Reshaping a small helical binder for an OST-HTH/LOTUS domain

The surface this binder covers is a stretch of helix, strand and loop on an OST-HTH/LOTUS domain-containing protein from Bacteroidota. The binder is a 92-residue miniprotein with three helices. Every structure and outcome here is computed, so statements about binding are predictions, not measurements.

The target sequence: KKSSKANYDKITSKDIQLISQTIEDLADDDGWAFLGDVGSLLQKKQPNFDSRNYGFAKLTPLISSIDTFEIDKRESGNGRFKLVYVRIQEKKTKKHSRRKRTV

The starting binder: PSLEELIEVVRKNIKKFLKDYFKYRKQLYKDYGRKKGLKIARKALFKGFERFLEDLRKLIKEKGFNISEKKLDEIIDENMEELFEIESKKSQ

Predicted structure:
């Protein structure tokens, strides 16, 4: 059907805007949202949204491919637990001398 | 004990954990607002999930399921990811 052509959709600025809005709607005070929450709300906002349309099996690798977003996939405790967070990334041109993680 | 029975035990326990988590998160939203409440909920989820995993692994061993730790972790991760999204949708 829609992916039977063996071609994948390209990620557009409209896609990035939709994802950004969704993250902002769900984010905590520090800008972090659970990826699972983002996935649920994306589906509600645009029912035909699916990472597989863009060639990704899951949402995490799709979002990781977009420079706009930052993924936190830190394993908890003894490294056995993976919950994925996402936020809109601050400008990355100065990531090693970025004035402040303290910001 | 079969693989299907193991998956059912894992899913049942994850679903119970997540329902409790989302109920607690909803209360935090009422008490602190959505943004601050979520920040608190995030910390609670990580701490609670570590304890939940320890208890679940113990339960699996006590029930006598024959499964490698790696395979069990894969089953837990896959089902946690799926069920989190489902339960999140119900809570939104």
């Amino acid at each position: 059907k829609k992916s039977s052509k063996a071609n994948y959709d390209k990620i557009t600025s409209k896609d990035i805007q939709l994802i950004s809005q969704t993250i902002e709607d769900l984010a905590d005070d520090d800008g972090w949202a659970f990826l699972g929450d983002v996935g649920s709300l994306l589906q509600k906002k645009q029912p035909n949204f699916d990472s597989r349309n863009y060639g990704f099996a899951k949402l995490t690798p799709l979002i990781s491919s977009i420079d706009t977003f930052e993924i936190d996939k830190r394993e908890s405790g003894n490294g056995r637990f993976k919950l994925v967070y996402v936020r809109i990334q601050e400008k990355k041109t100065k990531k090693h001398s970025r004035r402040k993680r303290t910001v | 004990p079969s693989l299907e029975e193991l998956i059912e035990v894992v899913r049942k326990n994850i679903k119970k954990f997540l329902k409790d988590y989302f109920k607690y998160r909803k209360q935090l939203y009422k008490d602190y607002g959505r943004k601050k409440g979520l920040k608190i909920a995030r910390k609670a989820l990580f701490k609670g999930f570590e304890r939940f995993l320890e208890d679940l692994r113990k339960l699996i061993k006590e029930k006598g399921f024959n499964i490698s730790e790696k395979k069990l972790d894969e089953i837990i991760d896959e089902n946690m990811e799926e069920l989190f999204e489902i339960e999140s949708k119900k809570s939104q």

Each variant mutates the binder and is compared with the baseline, the best design so far. At the outset, the model cannot place the binder on the target with confidence.

What does p.Gln92Met do at the binder's tip? The original glutamine has no reliable contacts to describe. The variant scores level with the baseline and is set aside. Its placement remains just as uncertain.

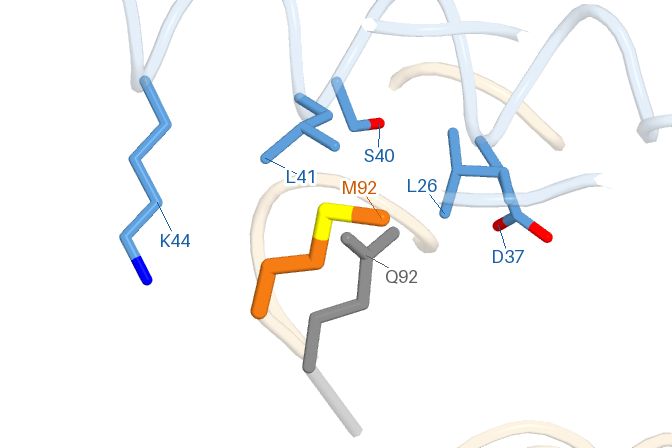
The p.Gln92Met site with target Ser40, Leu41 and Lys44; close-ups show the old side chain in gray, the new in orange and target residues in blue. Throughout, dashed lines are the polar contacts of just the one model drawn; the text counts only contacts that most of the models share.

How do p.Leu53Lys in helix 2 and p.Ser88Asp in helix 3 fare together? Neither original residue has an established partner. The pair scores below the baseline. With the binder still unplaced, neither new charge can be singled out.

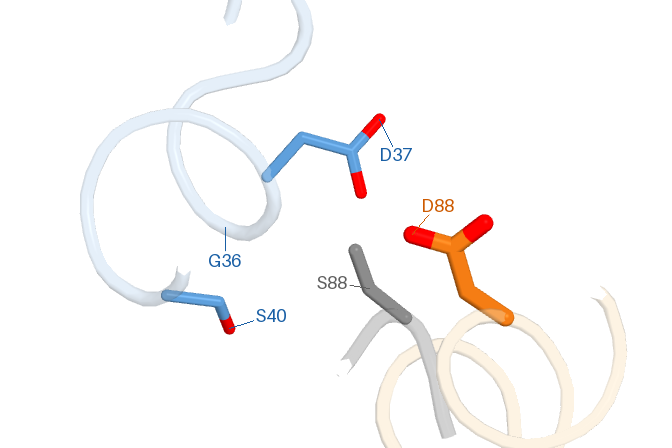
The p.Ser88Asp site with target Gly36, Asp37 and Ser40.

What about p.Phe84Tyr in helix 3? The phenylalanine has no dependable position against the target. The modelled interaction gets stronger, and this becomes the baseline. The binder now settles, with its tyrosine against the target's Phe34, Gly36, Asp37 and Leu83, hydrogen bonding to Asp37. The added hydroxyl probably anchors a ring that already suits the patch.

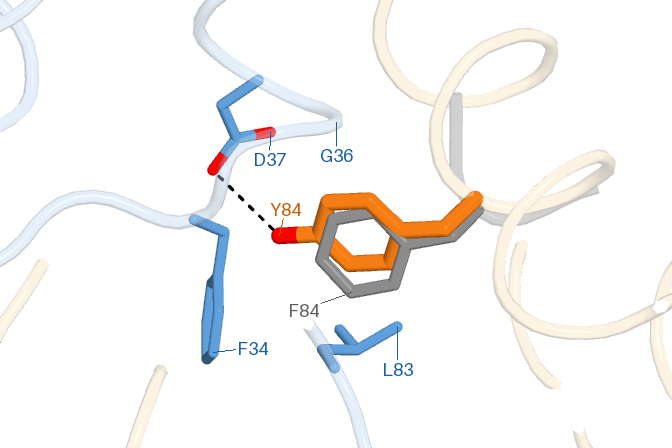
The p.Phe84Tyr site with target Phe34, Gly36, Asp37 and Leu83.

How does p.Met80Phe perform one helical turn away? The methionine only grazes the target's Leu83. The change is computed to be unfavorable. The new ring meets the target's Phe81 and salt bridges form elsewhere, but binder Leu45 leaves target Phe34 and Phe81, and binder Lys39 loses target Asp29. Those losses may outweigh the gains.

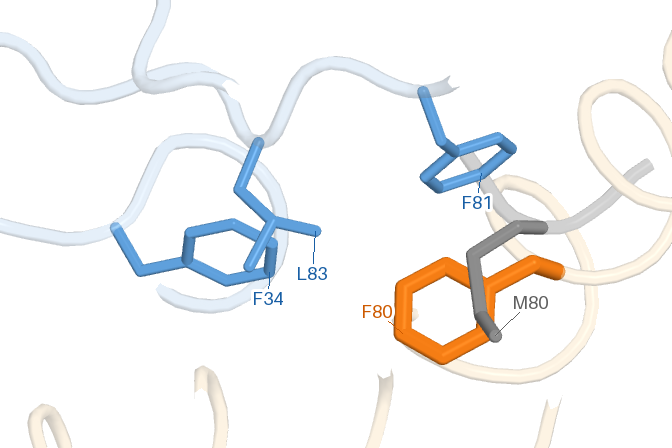
The p.Met80Phe site with target Phe34, Phe81 and Leu83.

What follows from p.Asp77Gln in helix 3? The aspartate forms a salt bridge with the target's Lys82. The variant scores above the baseline and replaces it. Glutamine lies against the target's Phe81 and hydrogen bonds to the Lys82 backbone, while binder Arg57 and Glu69 engage target Arg80. A longer, neutral side chain seems to suit this edge better than an ion pair.

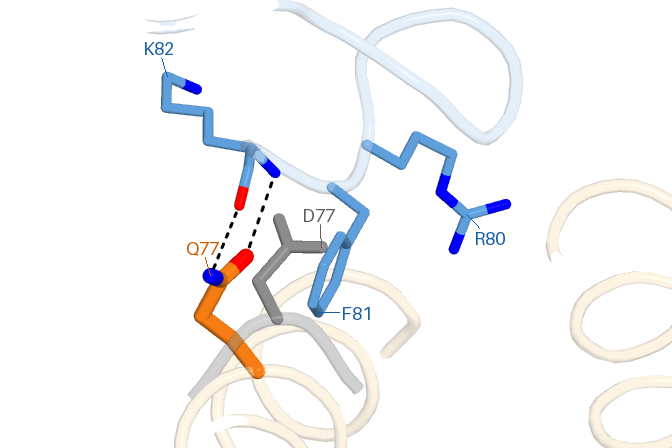
The p.Asp77Gln site with target Arg80, Phe81 and Lys82.

What happens with p.Leu38Arg in helix 2? The leucine rests on the target's Leu26. The modelled interaction gets weaker. Arginine keeps that contact and reaches the target's Asp28 and Asp25 backbone, but binder Arg57 and Met80 lose target Arg80 and Phe81, respectively. The binder may be shifting toward the acidic loop at the other side's expense.

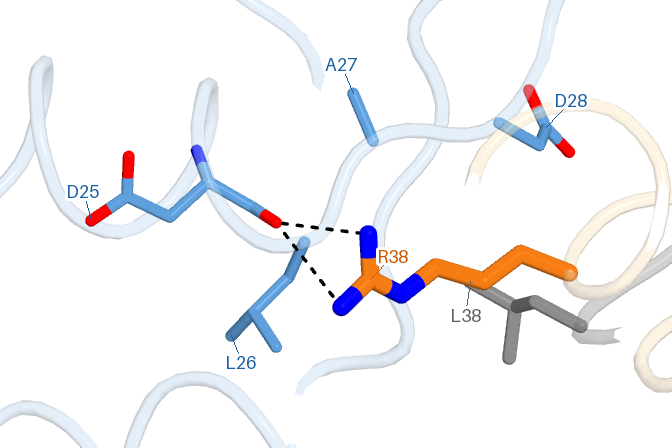
The p.Leu38Arg site with target Asp25, Leu26 and Asp28.

And p.Ser88Arg, in helix 3? The serine hydrogen bonds to the target's Asp37 and Ser40. This variant scores far below the baseline, and the binder's placement becomes uncertain again. Arginine is probably too large for a spot so close to the target helix.

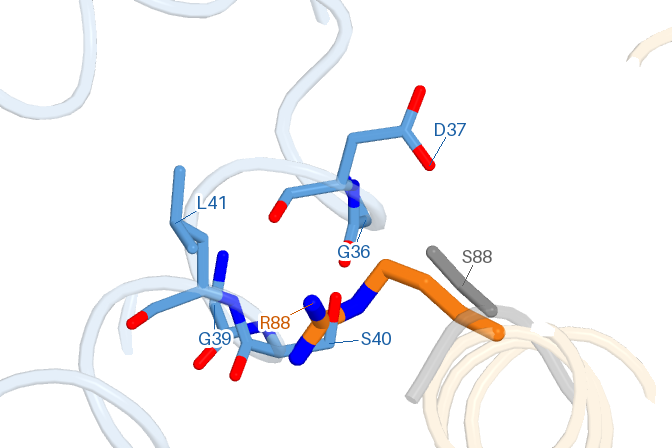
The p.Ser88Arg variant overlaid on the baseline's pose, with target Gly36, Asp37 and Ser40.

What comes of pairing p.Phe49Met in helix 2 with p.Met80Phe? Both original residues touch the target's Phe81. The combination is computed to be favorable, and both mutations are kept. Each replacement still contacts Phe81, and binder Glu85 gains target Gly39. Since p.Met80Phe was unfavorable alone on an earlier baseline, its ring may need the room that a flexible methionine leaves, though neither mutation can be credited separately.

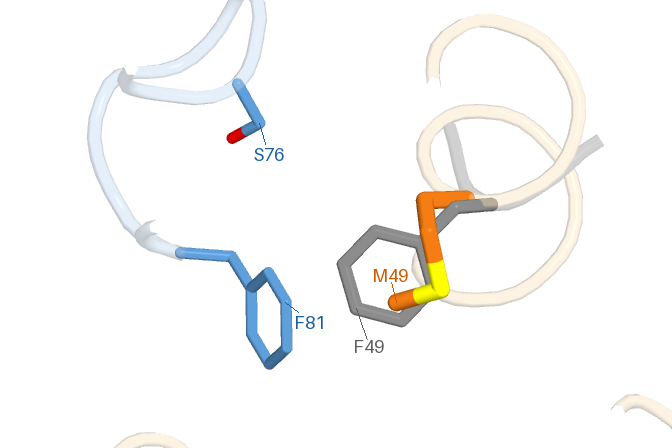
The p.Phe49Met site with target Ser76 and Phe81.

How does p.Gln77Tyr compare? The glutamine touches the target's Phe81 and Lys82 and bonds to the latter's backbone. The modelled interaction gets much weaker. Tyrosine retains only a contact with Lys82, and binder Asp73 loses target Arg80. A rigid ring apparently cannot reproduce the amide's hydrogen bond and fit.

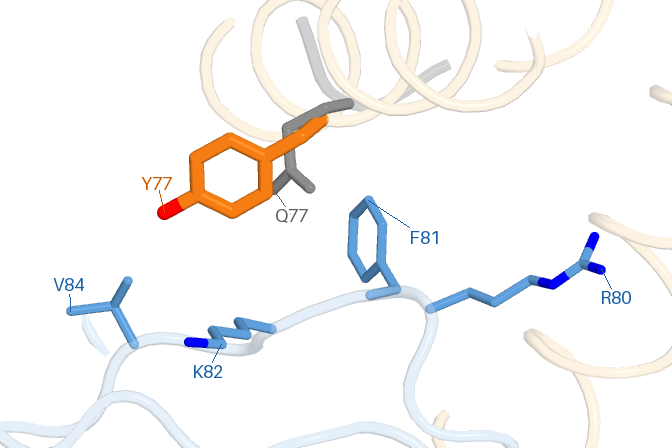
The p.Gln77Tyr site with target Arg80, Phe81 and Lys82.

What do p.Leu38Phe and p.Glu50Gly do in helix 2? The leucine contacts the target's Leu26, and the glutamate hydrogen bonds to the backbone of target Gly77. Together they score below the baseline. Phenylalanine keeps the Leu26 contact, while glycine merely brushes target Ser76 and Gly77. The lost bond or a looser helix could be responsible, but the mutations are not separated.

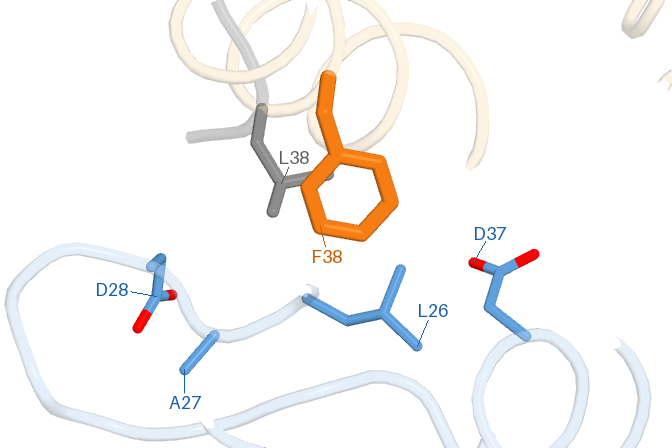
The p.Leu38Phe site with target Leu26, Ala27 and Asp28.

What is the effect of p.Ile76Thr in helix 3? The isoleucine leans on the target's Phe81. The modelled interaction is essentially unchanged, so the baseline stays. Threonine hardly reaches the ring, which suggests that this contact is secondary.

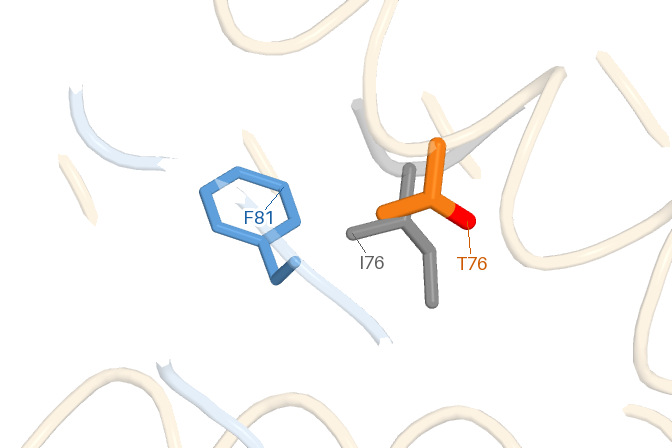
The p.Ile76Thr site with target Phe81.

How does the tip respond to p.Gln92Asn? Here the glutamine touches the target's Leu41, hydrogen bonds to Ser40, and uses its backbone to bond to Lys44. The variant scores about even and is not adopted. Asparagine gives up Leu41 but preserves both bonds, so the extra length seems dispensable.

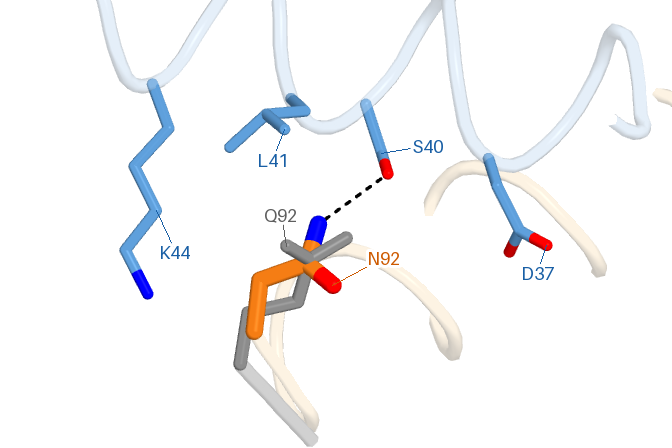
The p.Gln92Asn site with target Ser40, Leu41 and Lys44.

What about p.Phe22Tyr in helix 1 together with p.Met49Trp? The phenylalanine skims the target's Asp37, and the methionine sits against its Phe81. The pair is computed to be strongly unfavorable. Tyrosine bonds to Asp37, and tryptophan bonds to target Ser76 while touching Phe81 and Leu83, yet binder Lys39 and Glu85 lose their partners. Added bulk may displace the binder, though either mutation could be the cause.

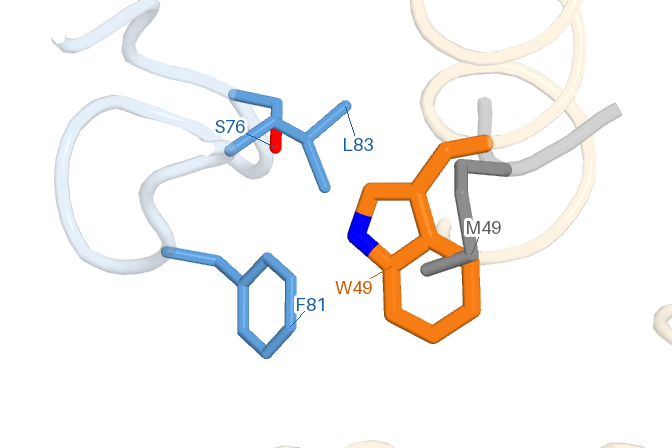
The p.Met49Trp site with target Ser76, Phe81 and Leu83.

Where do p.Phe46Tyr in helix 2 and p.Tyr84Leu lead? The phenylalanine contacts the target's Ser76 and Leu83, while the tyrosine covers its Phe34, Gly36 and Asp37, bonding to the last. The variant scores far below the baseline. Binder position 46 loses Leu83, and position 84 loses Asp37 entirely. Given the earlier effect of adding that hydroxyl, its removal is a likely contributor.

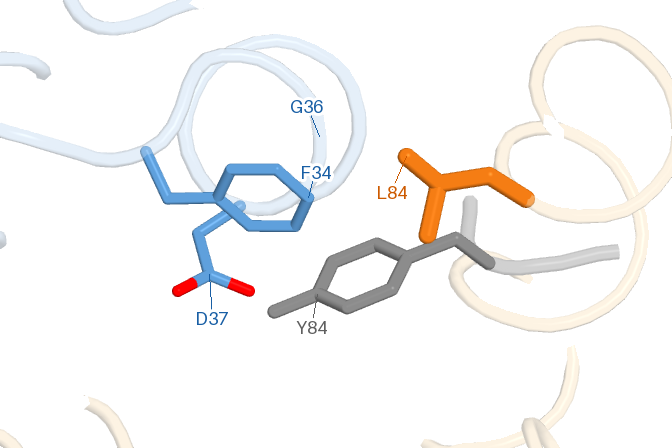
The p.Tyr84Leu site with target Phe34, Gly36 and Asp37.

What does p.Glu85Met change in helix 3? The glutamate lies over the target's Gly36 and Gly39. The modelled interaction gets stronger, and the mutation joins the baseline. Methionine covers the same glycines, and binder Lys35 gains a salt bridge to target Asp29. Glycines leave the helix backbone exposed, and covering it with a nonpolar chain probably costs less than stripping water from a carboxylate.

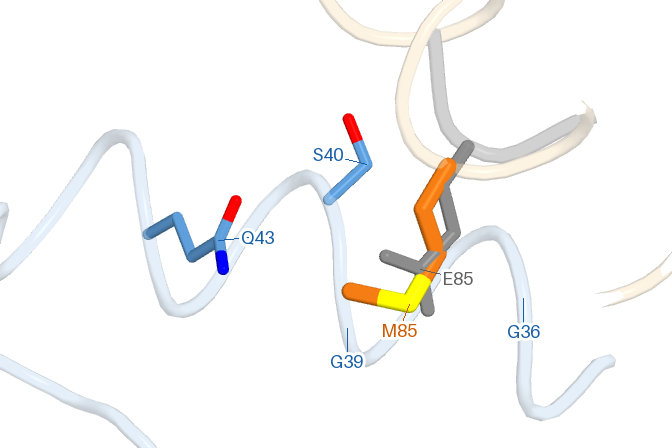
The p.Glu85Met site with target Gly36 and Gly39.

How does p.Leu38Arg behave on this baseline? The leucine now makes only glancing contact with the target's Leu26. The change is computed to be neutral and is left out. Arginine lies against Leu26 without the wider rearrangement seen before, so its effect appears to depend on context.

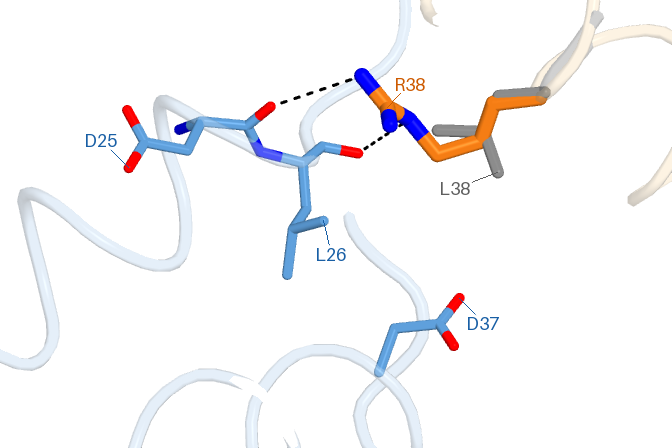
The p.Leu38Arg site with target Asp25, Leu26 and Asp37.

What results from p.Arg25Tyr in helix 1? The arginine forms a salt bridge with the target's Asp37. The variant scores below the baseline. Tyrosine finds no lasting partner, and the bridge from binder Lys35 to target Asp29 also disappears. A positive charge seems better matched to this acidic area.

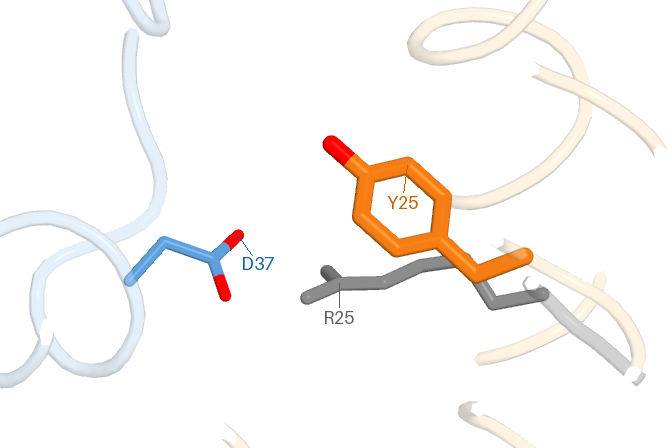
The p.Arg25Tyr site with target Asp37.

How does p.Leu53Gln turn out? The leucine presses against the target's Phe81. The modelled interaction gets weaker. Glutamine still touches that ring and bonds to the backbone of target Arg80, but binder Ile76 and Arg57 lose Phe81 and Arg80, respectively. A polar group likely disturbs the nonpolar cluster around the ring.

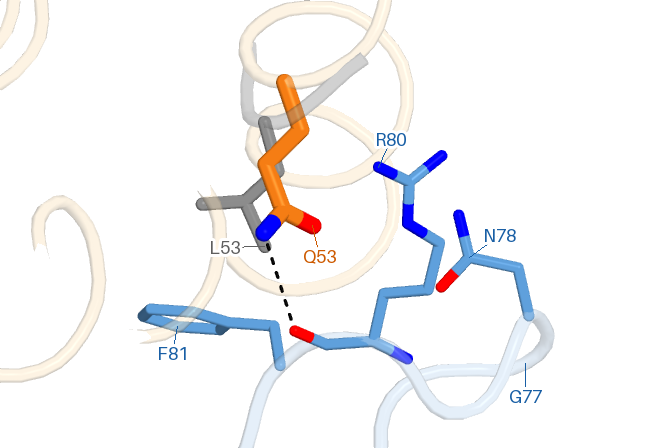
The p.Leu53Gln site with target Arg80 and Phe81.

And p.Phe46Met combined with p.Ser88Ala? The phenylalanine touches the target's Ser76, Leu83 and Val103, and the serine hydrogen bonds to its Ser40. The pair scores on a par with the baseline, which stands. Methionine keeps only Leu83, and alanine just grazes target Asp37 and Ser40. Unless the effects cancel, neither the ring nor the hydroxyl appears essential.

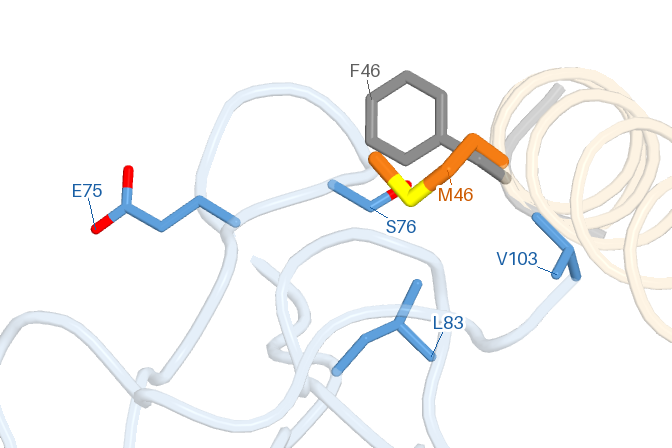
The p.Phe46Met site with target Ser76, Leu83 and Val103.

The best design overall carries p.Phe49Met, p.Asp77Gln, p.Met80Phe, p.Phe84Tyr and p.Glu85Met. It scores far above the start and has a confidently predicted interface.

Its sequence: PSLEELIEVVRKNIKKFLKDYFKYRKQLYKDYGRKKGLKIARKALFKGMERFLEDLRKLIKEKGFNISEKKLDEIIQENFEELYMIESKKSQ

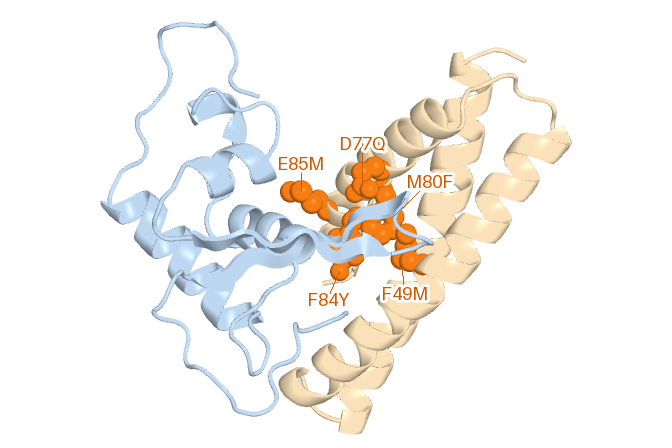
The final complex, with the target in pale blue, the binder in pale orange and side chains that differ from the start as orange spheres.

The predictions favor a binder that grips two neighboring patches. On the target helix, they favor tyrosine at binder position 84 and arginine at 25, both engaging Asp37, with methionine at 85 over the glycines and a small residue at 88. Around the target's Phe81, they favor a nonpolar cluster of binder Met49, Leu53 and Phe80, edged by Gln77 bonding to the target's Lys82 backbone. Salt bridges line the rim, from binder Lys35 to target Asp29 and from binder Glu69 and Asp73 to target Arg80.

The same predictions argue against arginine at binder position 88, tyrosine at 25 or 77, and glutamine at 53. Tryptophan at 49 and leucine at 84 are suspect too, although each appears only alongside another mutation. Positions 76 and 92 look more tolerant. An extra hydrogen bond does not ensure a stronger modelled interaction, particularly when contacts elsewhere are lost.